Editing a minibinder against a SUKH-4 immunity protein

The target is the SUKH-4 immunity protein of a toxin-antitoxin system from Actinomycetes.

Target sequence, possibly one domain of the protein: MVASDLPSPPSFNALEAWAGVGRVIRAAADMAPWRLPEQQKAALVSCGVPLLNGVVDVVSFRAEPTMYRLAGYSLDRQQPRWIYAAAPETGRVLEMSVGSARFVNSSINHWLCSLHLVGTWLAGSTAIQHWDEDEAMEELALAELTDLLEQIARLDPAAYGDVGDHRTHFWPAVLDRWLY

Starting binder sequence: SREEFIKFVMRVLLRFKKALESMDLEEEGDSEEDRDDAIDVTDEAYDILEGGADPEALRRLAARAERLMAGMPEGIRSHKILKYILKFIQRLLQ

Folding the sequences together gives this model.
Amino acid sequence: MVASDLPSPPSFNALEAWAGVGRVIRAAADMAPWRLPEQQKAALVSCGVPLLNGVVDVVSFRAEPTMYRLAGYSLDRQQPRWIYAAAPETGRVLEMSVGSARFVNSSINHWLCSLHLVGTWLAGSTAIQHWDEDEAMEELALAELTDLLEQIARLDPAAYGDVGDHRTHFWPAVLDRWLY
Amino acid sequence: SREEFIKFVMRVLLRFKKALESMDLEEEGDSEEDRDDAIDVTDEAYDILEGGADPEALRRLAARAERLMAGMPEGIRSHKILKYILKFIQRLLQ
């Protein structure tokens, strides 16, 4: 995974189209002190991080001693229990809580692309909106989630890892368990 | 048809139970009590449906599910599962 392999992030307008007006948060232009690759900082400034119900509940750009905090989600919306943070130098995105971490994506660009895939699917899927109505909708929703995880794994193989372990890898855990 | 929906719900309830029993409580944030309560509601829902979906039994279970949900954080897996069980019951009572 070299810098030349970074995907193009989704545009601000593309993210806003499914996330909603005012629900894509861009970083301030003064991210210069952050020790991250310039392309990844540019993605945060120009494209932003979308809110995505149950996955990204709050966006907050903070430099912390060991990592750069980007966003979070929680059991309630007032205080995030899980934080998405970027590792210095690489921009590798981890999901962190007290005493634990899961790998999310190889870079901020991969992360934004993954959120865009999931958000676009959530906004457009009839099956995910009606899976609890009959077996045909449930089966279709499960197939869509499998395909979505495969798309993320093609985009960013490290996000899936060797076996898609739910304890160590975020996207397998979220997408395999989306329904139940 | 109603019969097909009941069969579907019973199948989903078995999947809910498997998910609750295999859950890593520390990872998910659910308390053991909330998880066990959700299992109990799931089991009772299955039994009611297997026994003919008695409306009064469904109404009592829905009331219990609502009380349990009120005492749970909304983001935990047990709450999510109870929410769907309540939705299934409400549809069956229509």

All structures and outcomes described here are computed predictions, and none has been confirmed by experiment.

The first design changes the binder's phenylalanine 8 to lysine and arginine 11 to tyrosine, both in helix 1. Phe8 lies against the target's Asp132, Glu133, Asp134, Glu135 and Glu138, and Arg11 forms a salt bridge with that same Glu135. The design is predicted to bind far more weakly than the start, which remains the running best. No reliable complex emerges, so the cause is uncertain, but a lysine may be unable to replace a broad ring even on an acidic surface.

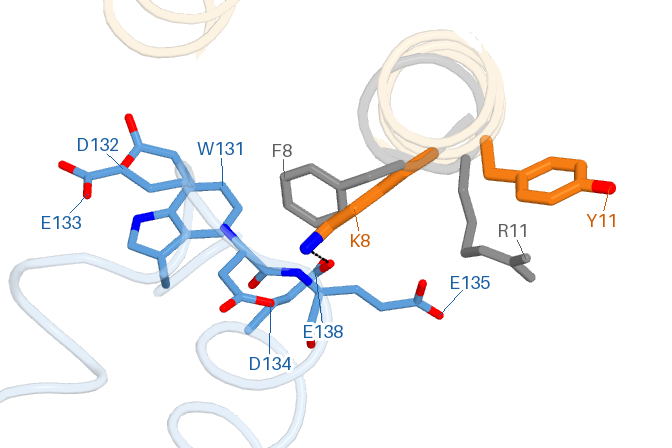
Phenylalanine 8 to lysine and arginine 11 to tyrosine, with old side chains gray, new ones orange, and target residues including Asp132, Glu135 and Glu138 blue. These views use one predicted model apiece and draw its polar contacts as dashes; the text counts only contacts that most of the models share.

The second design pairs phenylalanine 8 to lysine with lysine 80 to isoleucine. Lys80, in helix 4, hydrogen bonds to the backbone of target Trp178. The calculation strongly disfavors the pair and again cannot place the binder with confidence. Suspicion falls on the shared loss of Phe8, although neither design isolates it.

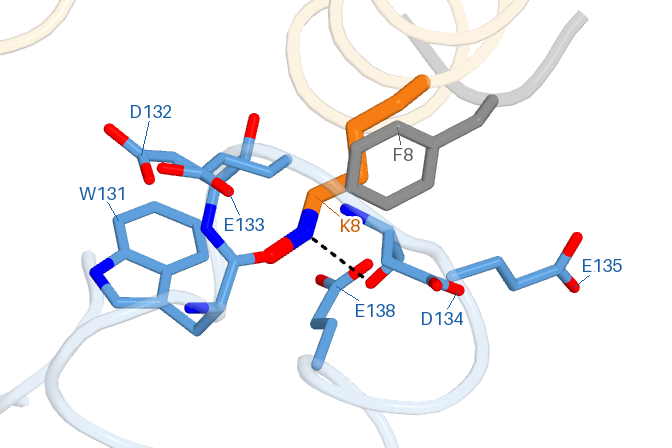
Phenylalanine 8 to lysine, beside target Trp131 through Glu135 and Glu138.

The third design changes aspartate 24 to asparagine, in a loop with no steady target contact, and lysine 80 to arginine, at the bond to target Trp178. It is predicted to bind more tightly and becomes the running best, so both edits carry forward. Asn24 still has no steady partner, and Arg80 only grazes target Arg177, Trp178 and Tyr180. Elsewhere, binder Ala19 now meets target Tyr180 and binder Pro73 meets target Leu75, while binder Glu27 loses its salt bridge to target Arg102. The added packing may explain the gain, but neither edit can be credited alone.

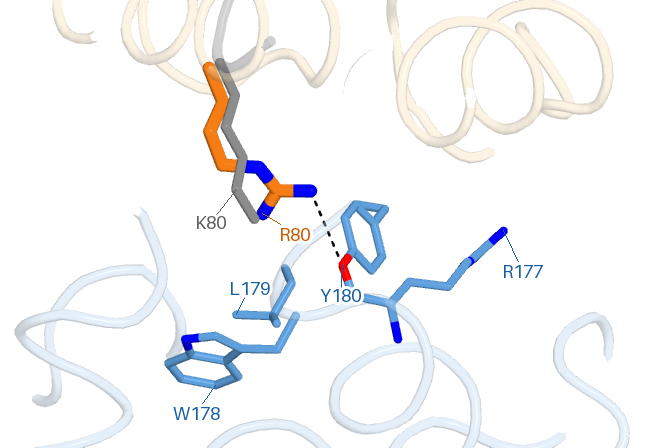
Lysine 80 to arginine, beside target Arg177, Trp178, Leu179 and Tyr180.

The fourth design changes phenylalanine 16 to valine and glycine 29 to tyrosine. Phe16, in helix 1, rests on target Trp131 and Tyr180, while the loop residue Gly29 brushes target Leu75, Arg81 and Trp82. This design is predicted to bind more weakly than the running best. Tyr29 hydrogen bonds to target Tyr73 and Arg102 and lies against Leu75 and Trp82, but Val16 and binder Val12 both lose target Trp131, and binder Ile76 loses target Leu75. The new contacts apparently do not repay the lost hydrophobic packing.

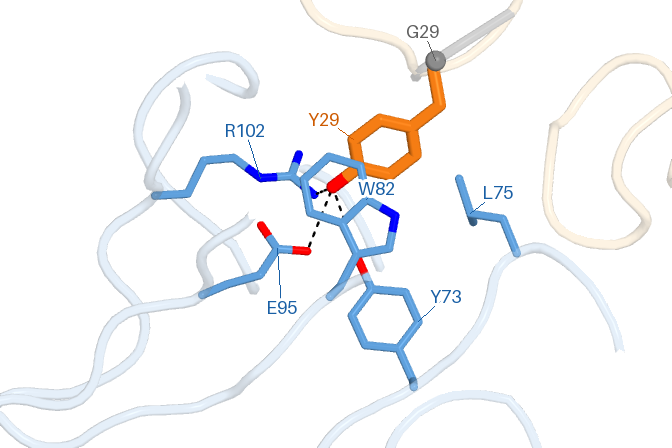
Glycine 29 to tyrosine near target Tyr73, Leu75, Trp82 and Arg102, with the old binder laid onto the new pose.

The fifth design combines glycine 29 to leucine with arginine 91 to histidine. Arg91, in helix 4, makes only glancing contact with target Asp132 and Glu133. The calculation disfavors the combination. Leu29 settles against target Leu75 and Trp82, His91 has no steady partner, and binder Ala19 and Ile76 lose their packing. As with tyrosine, bulk at position 29 may win local contacts at the expense of others.

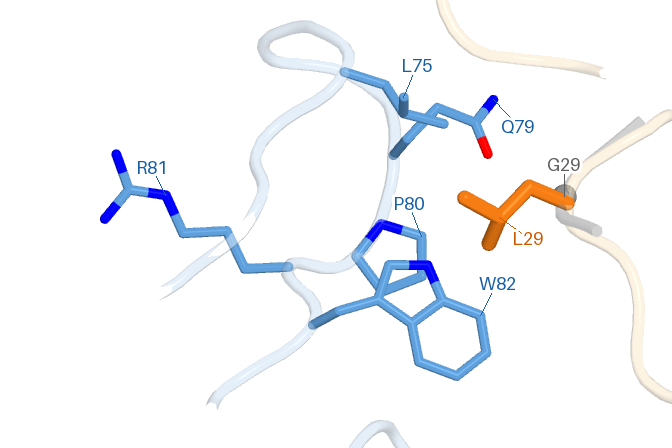
Glycine 29 to leucine, beside target Leu75, Arg81 and Trp82.

The sixth design changes arginine 15 to tryptophan and tyrosine 84 to phenylalanine. Arg15, in helix 1, forms a salt bridge with target Glu138 and both touches and hydrogen bonds to target Tyr180. Tyr84, in helix 4, lies against target Trp131 and Asp132 and hydrogen bonds to the former. The result is predicted to bind far more weakly, with no dependable placement on the target. Each edit removes a polar group that had a partner, which plausibly accounts for the loss.

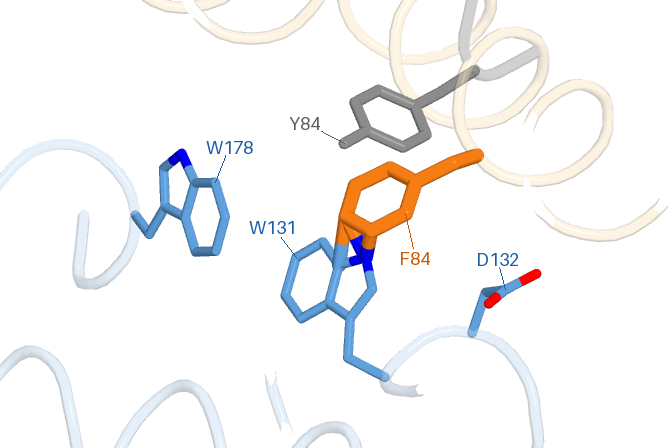
Tyrosine 84 to phenylalanine, beside target Trp131, Asp132 and Trp178.

The seventh design changes alanine 19 to valine and glycine 75 to aspartate. Ala19, in helix 1, touches target Tyr180, and the binder's loop residue Gly75 skims target Leu75. These edits are strongly disfavored by the calculation. Val19 keeps its partner and Asp75 makes only faint contacts, while binder Pro73 and Ile76 lose target Leu75 and binder Val12 loses target Trp131. Enlarging one or both small residues may unseat their neighbors.

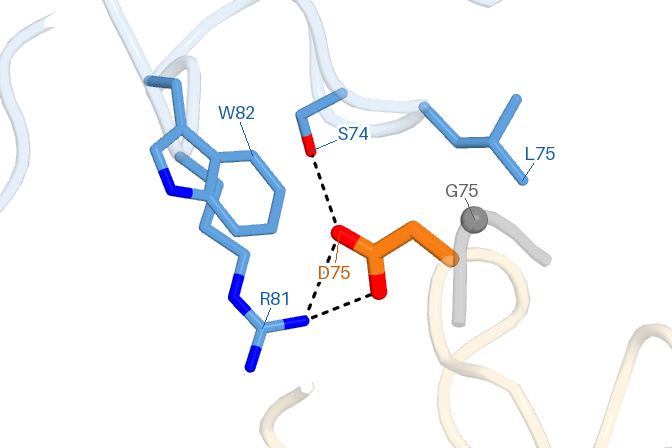
Glycine 75 to aspartate, beside target Ser74, Leu75, Arg81 and Trp82.

The eighth design changes alanine 19 to phenylalanine and lysine 87 to arginine. Lys87, in helix 4, lies along target Asp132 and forms a salt bridge with it. The design is predicted to bind much more weakly. Phe19 reaches target Arg177 as well as Tyr180, and Arg87 keeps the bridge, yet binder Val12, Pro73 and Ile76 again lose their packing. The recurring pattern suggests that position 19 has little room.

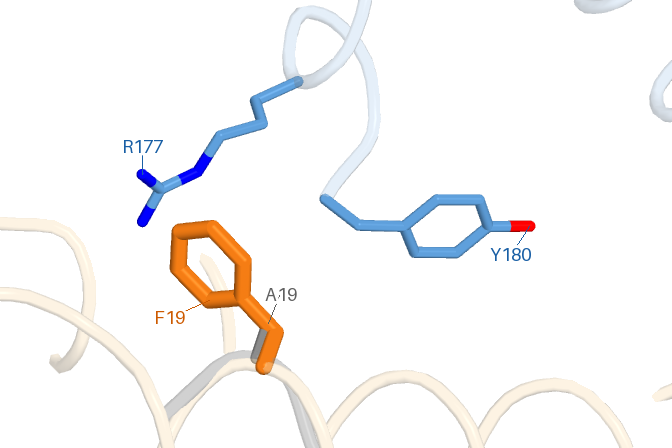
Alanine 19 to phenylalanine, beside target Arg177 and Tyr180.

The ninth design changes glycine 75 to isoleucine and arginine 77 to leucine. Arg77, in helix 4, hydrogen bonds to the backbone of target Tyr180 and lies against target Arg177 despite their like charges. The calculation disfavors this design by a wide margin. Ile75 meets target Ser74 and Leu75, but Leu77 scarcely reaches target Arg177 and loses the hydrogen bond. The arginine's contacts may be worth more than relief from charge repulsion.

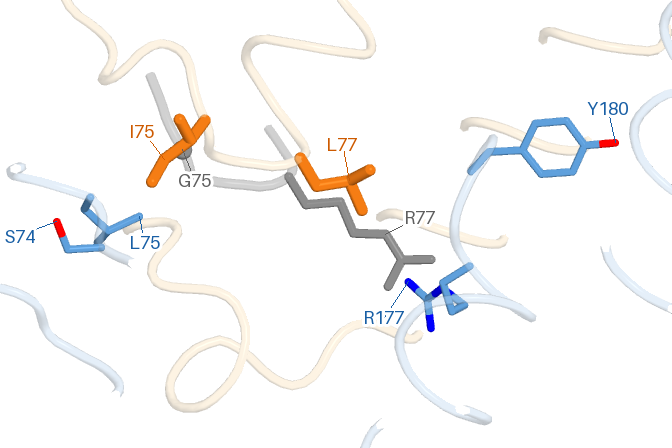
Glycine 75 to isoleucine and arginine 77 to leucine, beside target Ser74, Leu75, Arg177 and Tyr180.

The tenth design changes glycine 75 to aspartate and isoleucine 76 to lysine, in the loop where Ile76 rests on target Leu75. It is predicted to bind far more weakly. Asp75 now touches that leucine, Lys76 sits near the positive target Arg81, and binder Arg15 loses its hydrogen bond to target Tyr180. Charged residues probably suit this hydrophobic contact poorly, especially with a like charge nearby.

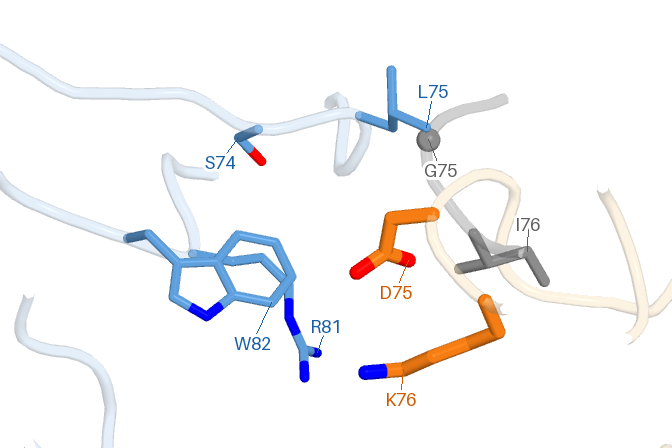
Glycine 75 to aspartate and isoleucine 76 to lysine, beside target Leu75, Arg81 and Trp82.

The eleventh design changes phenylalanine 5 to leucine and arginine 11 to lysine, both in helix 1. In the running best, Phe5 lies on target Glu133, and Arg11 bridges target Glu135 and Glu138. The calculation strongly disfavors these seemingly mild edits. Leu5 hardly reaches its partner, and Lys11 keeps only the bridge to Glu135. The smaller side chains seem unable to cover as much of the acidic surface.

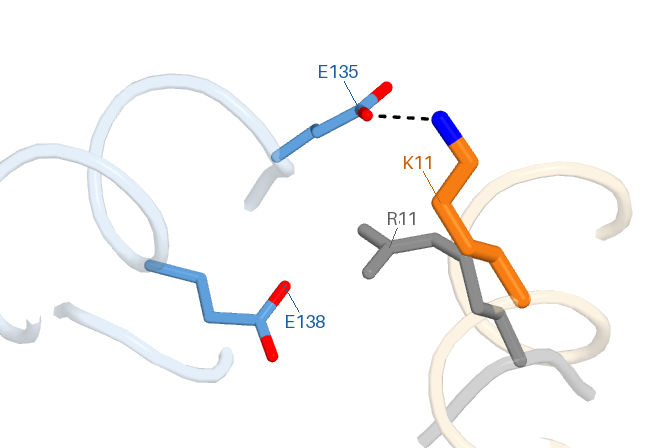
Arginine 11 to lysine, beside target Glu135 and Glu138.

The twelfth design changes phenylalanine 16 to methionine, at the contact with target Trp131 and Tyr180, and glutamate 74 to phenylalanine, where the loop brushes target Leu75. The binder is now predicted to bind much more weakly. Phe74 makes only marginal contacts, and Met16, like valine before it, keeps Tyr180 but loses Trp131. Spanning both target rings may require an aromatic side chain.

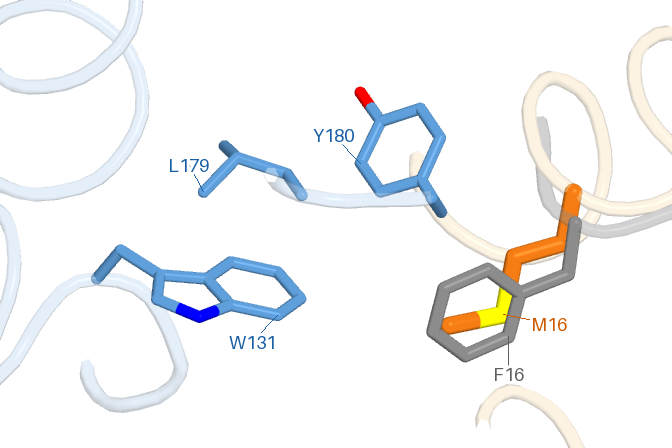
Phenylalanine 16 to methionine, beside target Trp131, Leu179 and Tyr180.

The thirteenth design changes glutamate 28 to aspartate and tyrosine 84 to lysine. The loop residue Glu28 forms a salt bridge with target Arg177, and Tyr84 sits against target Trp131 and Asp132. The pair is heavily disfavored by the calculation. Asp28 preserves the bridge. Lys84 still touches Trp131 but leaves Asp132 and bonds to the backbone of target Trp178 and Leu179, suggesting that a flexible chain substitutes poorly for a ring here.

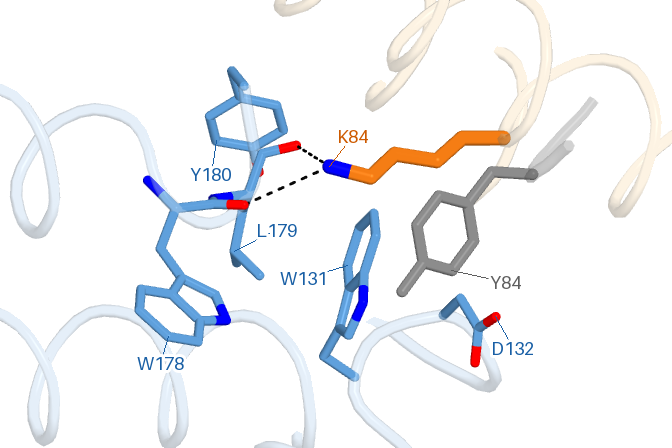
Tyrosine 84 to lysine, beside target Trp131, Asp132, Trp178 and Leu179.

The fourteenth design changes phenylalanine 8 to serine, over the target's acidic stretch, and arginine 77 to aspartate, beside target Arg177 and Tyr180. It is predicted to bind far more weakly, and its modelled position is too uncertain to assign contacts. An aspartate might be expected to attract the target's arginine, but any such benefit seems outweighed by losing two large contact residues.

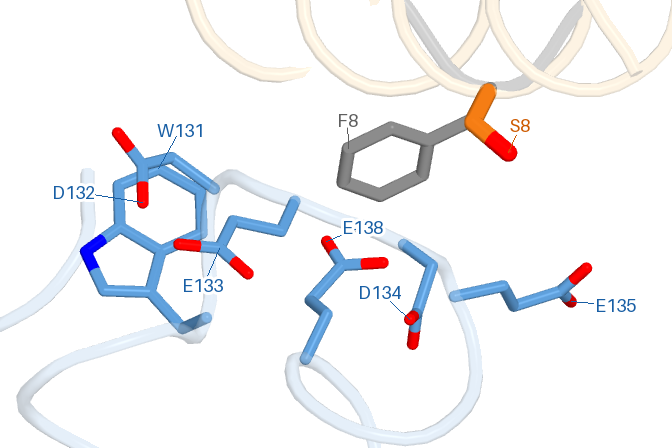
Phenylalanine 8 to serine near target Trp131 through Glu135 and Glu138, with the variant laid onto the earlier design's pose.

The fifteenth design changes arginine 15 to leucine and glutamate 28 to tryptophan. The old residues form salt bridges with target Glu138 and Arg177, respectively. The calculation strongly disfavors the design and finds no convincing arrangement of the two proteins. Neither replacement carries a charge, so the loss of those bridges is a likely cause.

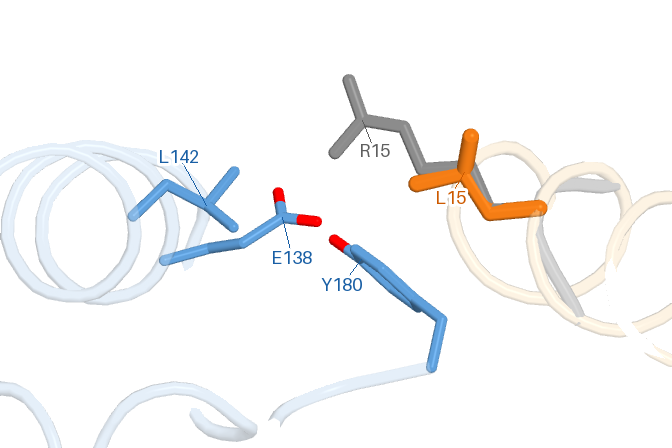
Arginine 15 to leucine near target Glu138, Leu142 and Tyr180, with the variant laid onto the earlier design's pose.

The sixteenth design changes arginine 77 to methionine and phenylalanine 88 to glutamine, both in helix 4. Arg77 bonds to the backbone of target Tyr180, and Phe88 leans on target Asp132. This version is predicted to bind much more weakly, and no trustworthy interface results. Methionine cannot donate the arginine's hydrogen bond, just as leucine and aspartate cannot, though the missing ring at position 88 may also matter.

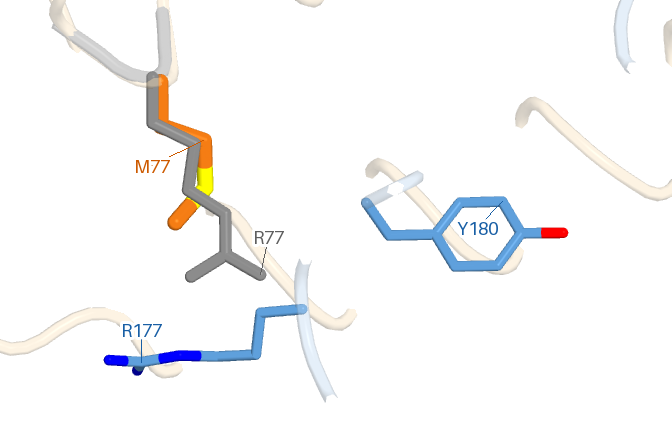
Arginine 77 to methionine near target Arg177 and Tyr180, with the variant laid onto the earlier design's pose.

The seventeenth design changes arginine 15 to lysine and tyrosine 84 to histidine. Arg15 engages target Glu138 and Tyr180, and Tyr84 hydrogen bonds to target Trp131. The calculation favors this design over the running best, and both edits are kept. Lys15 retains the salt bridge, hydrogen bond and packing of the arginine. His84 still lies against target Trp131 and Asp132 but now hydrogen bonds to the aspartate. Binder Arg77 gains a bond to the backbone of target Arg177, and binder Lys87 gains a bridge to target Glu133. Together, the smaller side chains may improve the fit while preserving a positive charge and a polar ring.

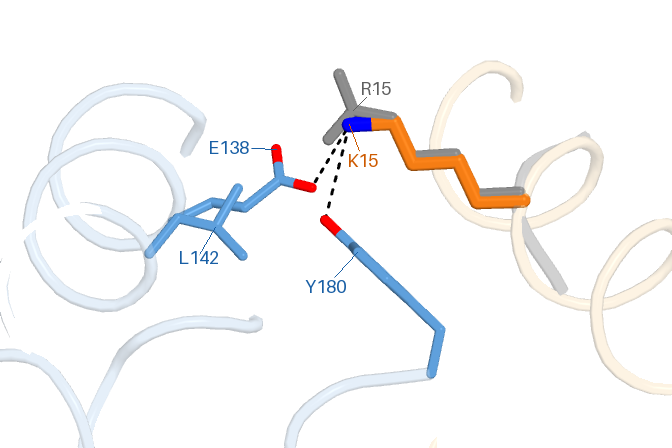
Arginine 15 to lysine, beside target Glu138, Leu142 and Tyr180.

The seventeenth design is the best overall, carrying arginine 15 to lysine, aspartate 24 to asparagine, lysine 80 to arginine and tyrosine 84 to histidine. Its interface is modelled with confidence, and it is predicted to bind far more tightly than the start.

Final binder sequence: SREEFIKFVMRVLLKFKKALESMNLEEEGDSEEDRDDAIDVTDEAYDILEGGADPEALRRLAARAERLMAGMPEGIRSHRILKHILKFIQRLLQ

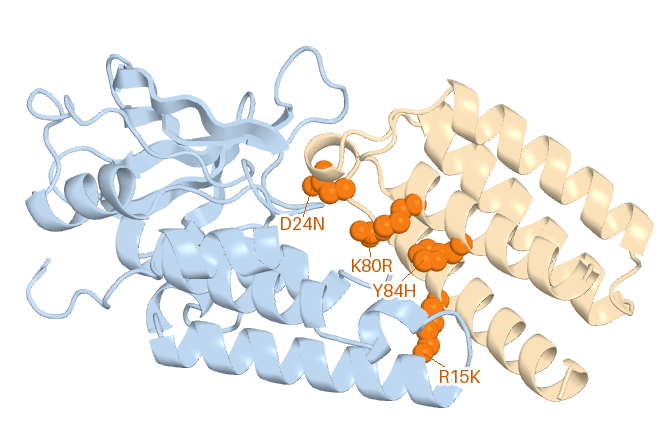
The whole final complex, with the target pale blue, the binder pale orange and side chains that differ from the start as orange spheres.

Because the edits come in pairs, lessons about single positions remain inferences. The predictions favor a binder whose helices 1 and 4 cover the target's acidic stretch with both rings and positive charges: phenylalanines at 5, 8 and 88, arginine at 11, and lysines at 15 and 87. They also favor binder Phe16 spanning target Trp131 and Tyr180, and a ring that can hydrogen bond, such as histidine, at 84. Nearby, binder Arg77 bonds to the target backbone, binder Glu28 pairs with target Arg177, and binder Pro73 and Ile76 give target Leu75 nonpolar partners.

The edits to avoid, according to the predictions, are those that enlarge the binder's Ala19, Gly29 or Gly75, put a charge at 76, remove the positive charge at 11, 15 or 77, or take away an interface ring. What they favor is a modest change that keeps the existing charge pairs and aromatic packing intact.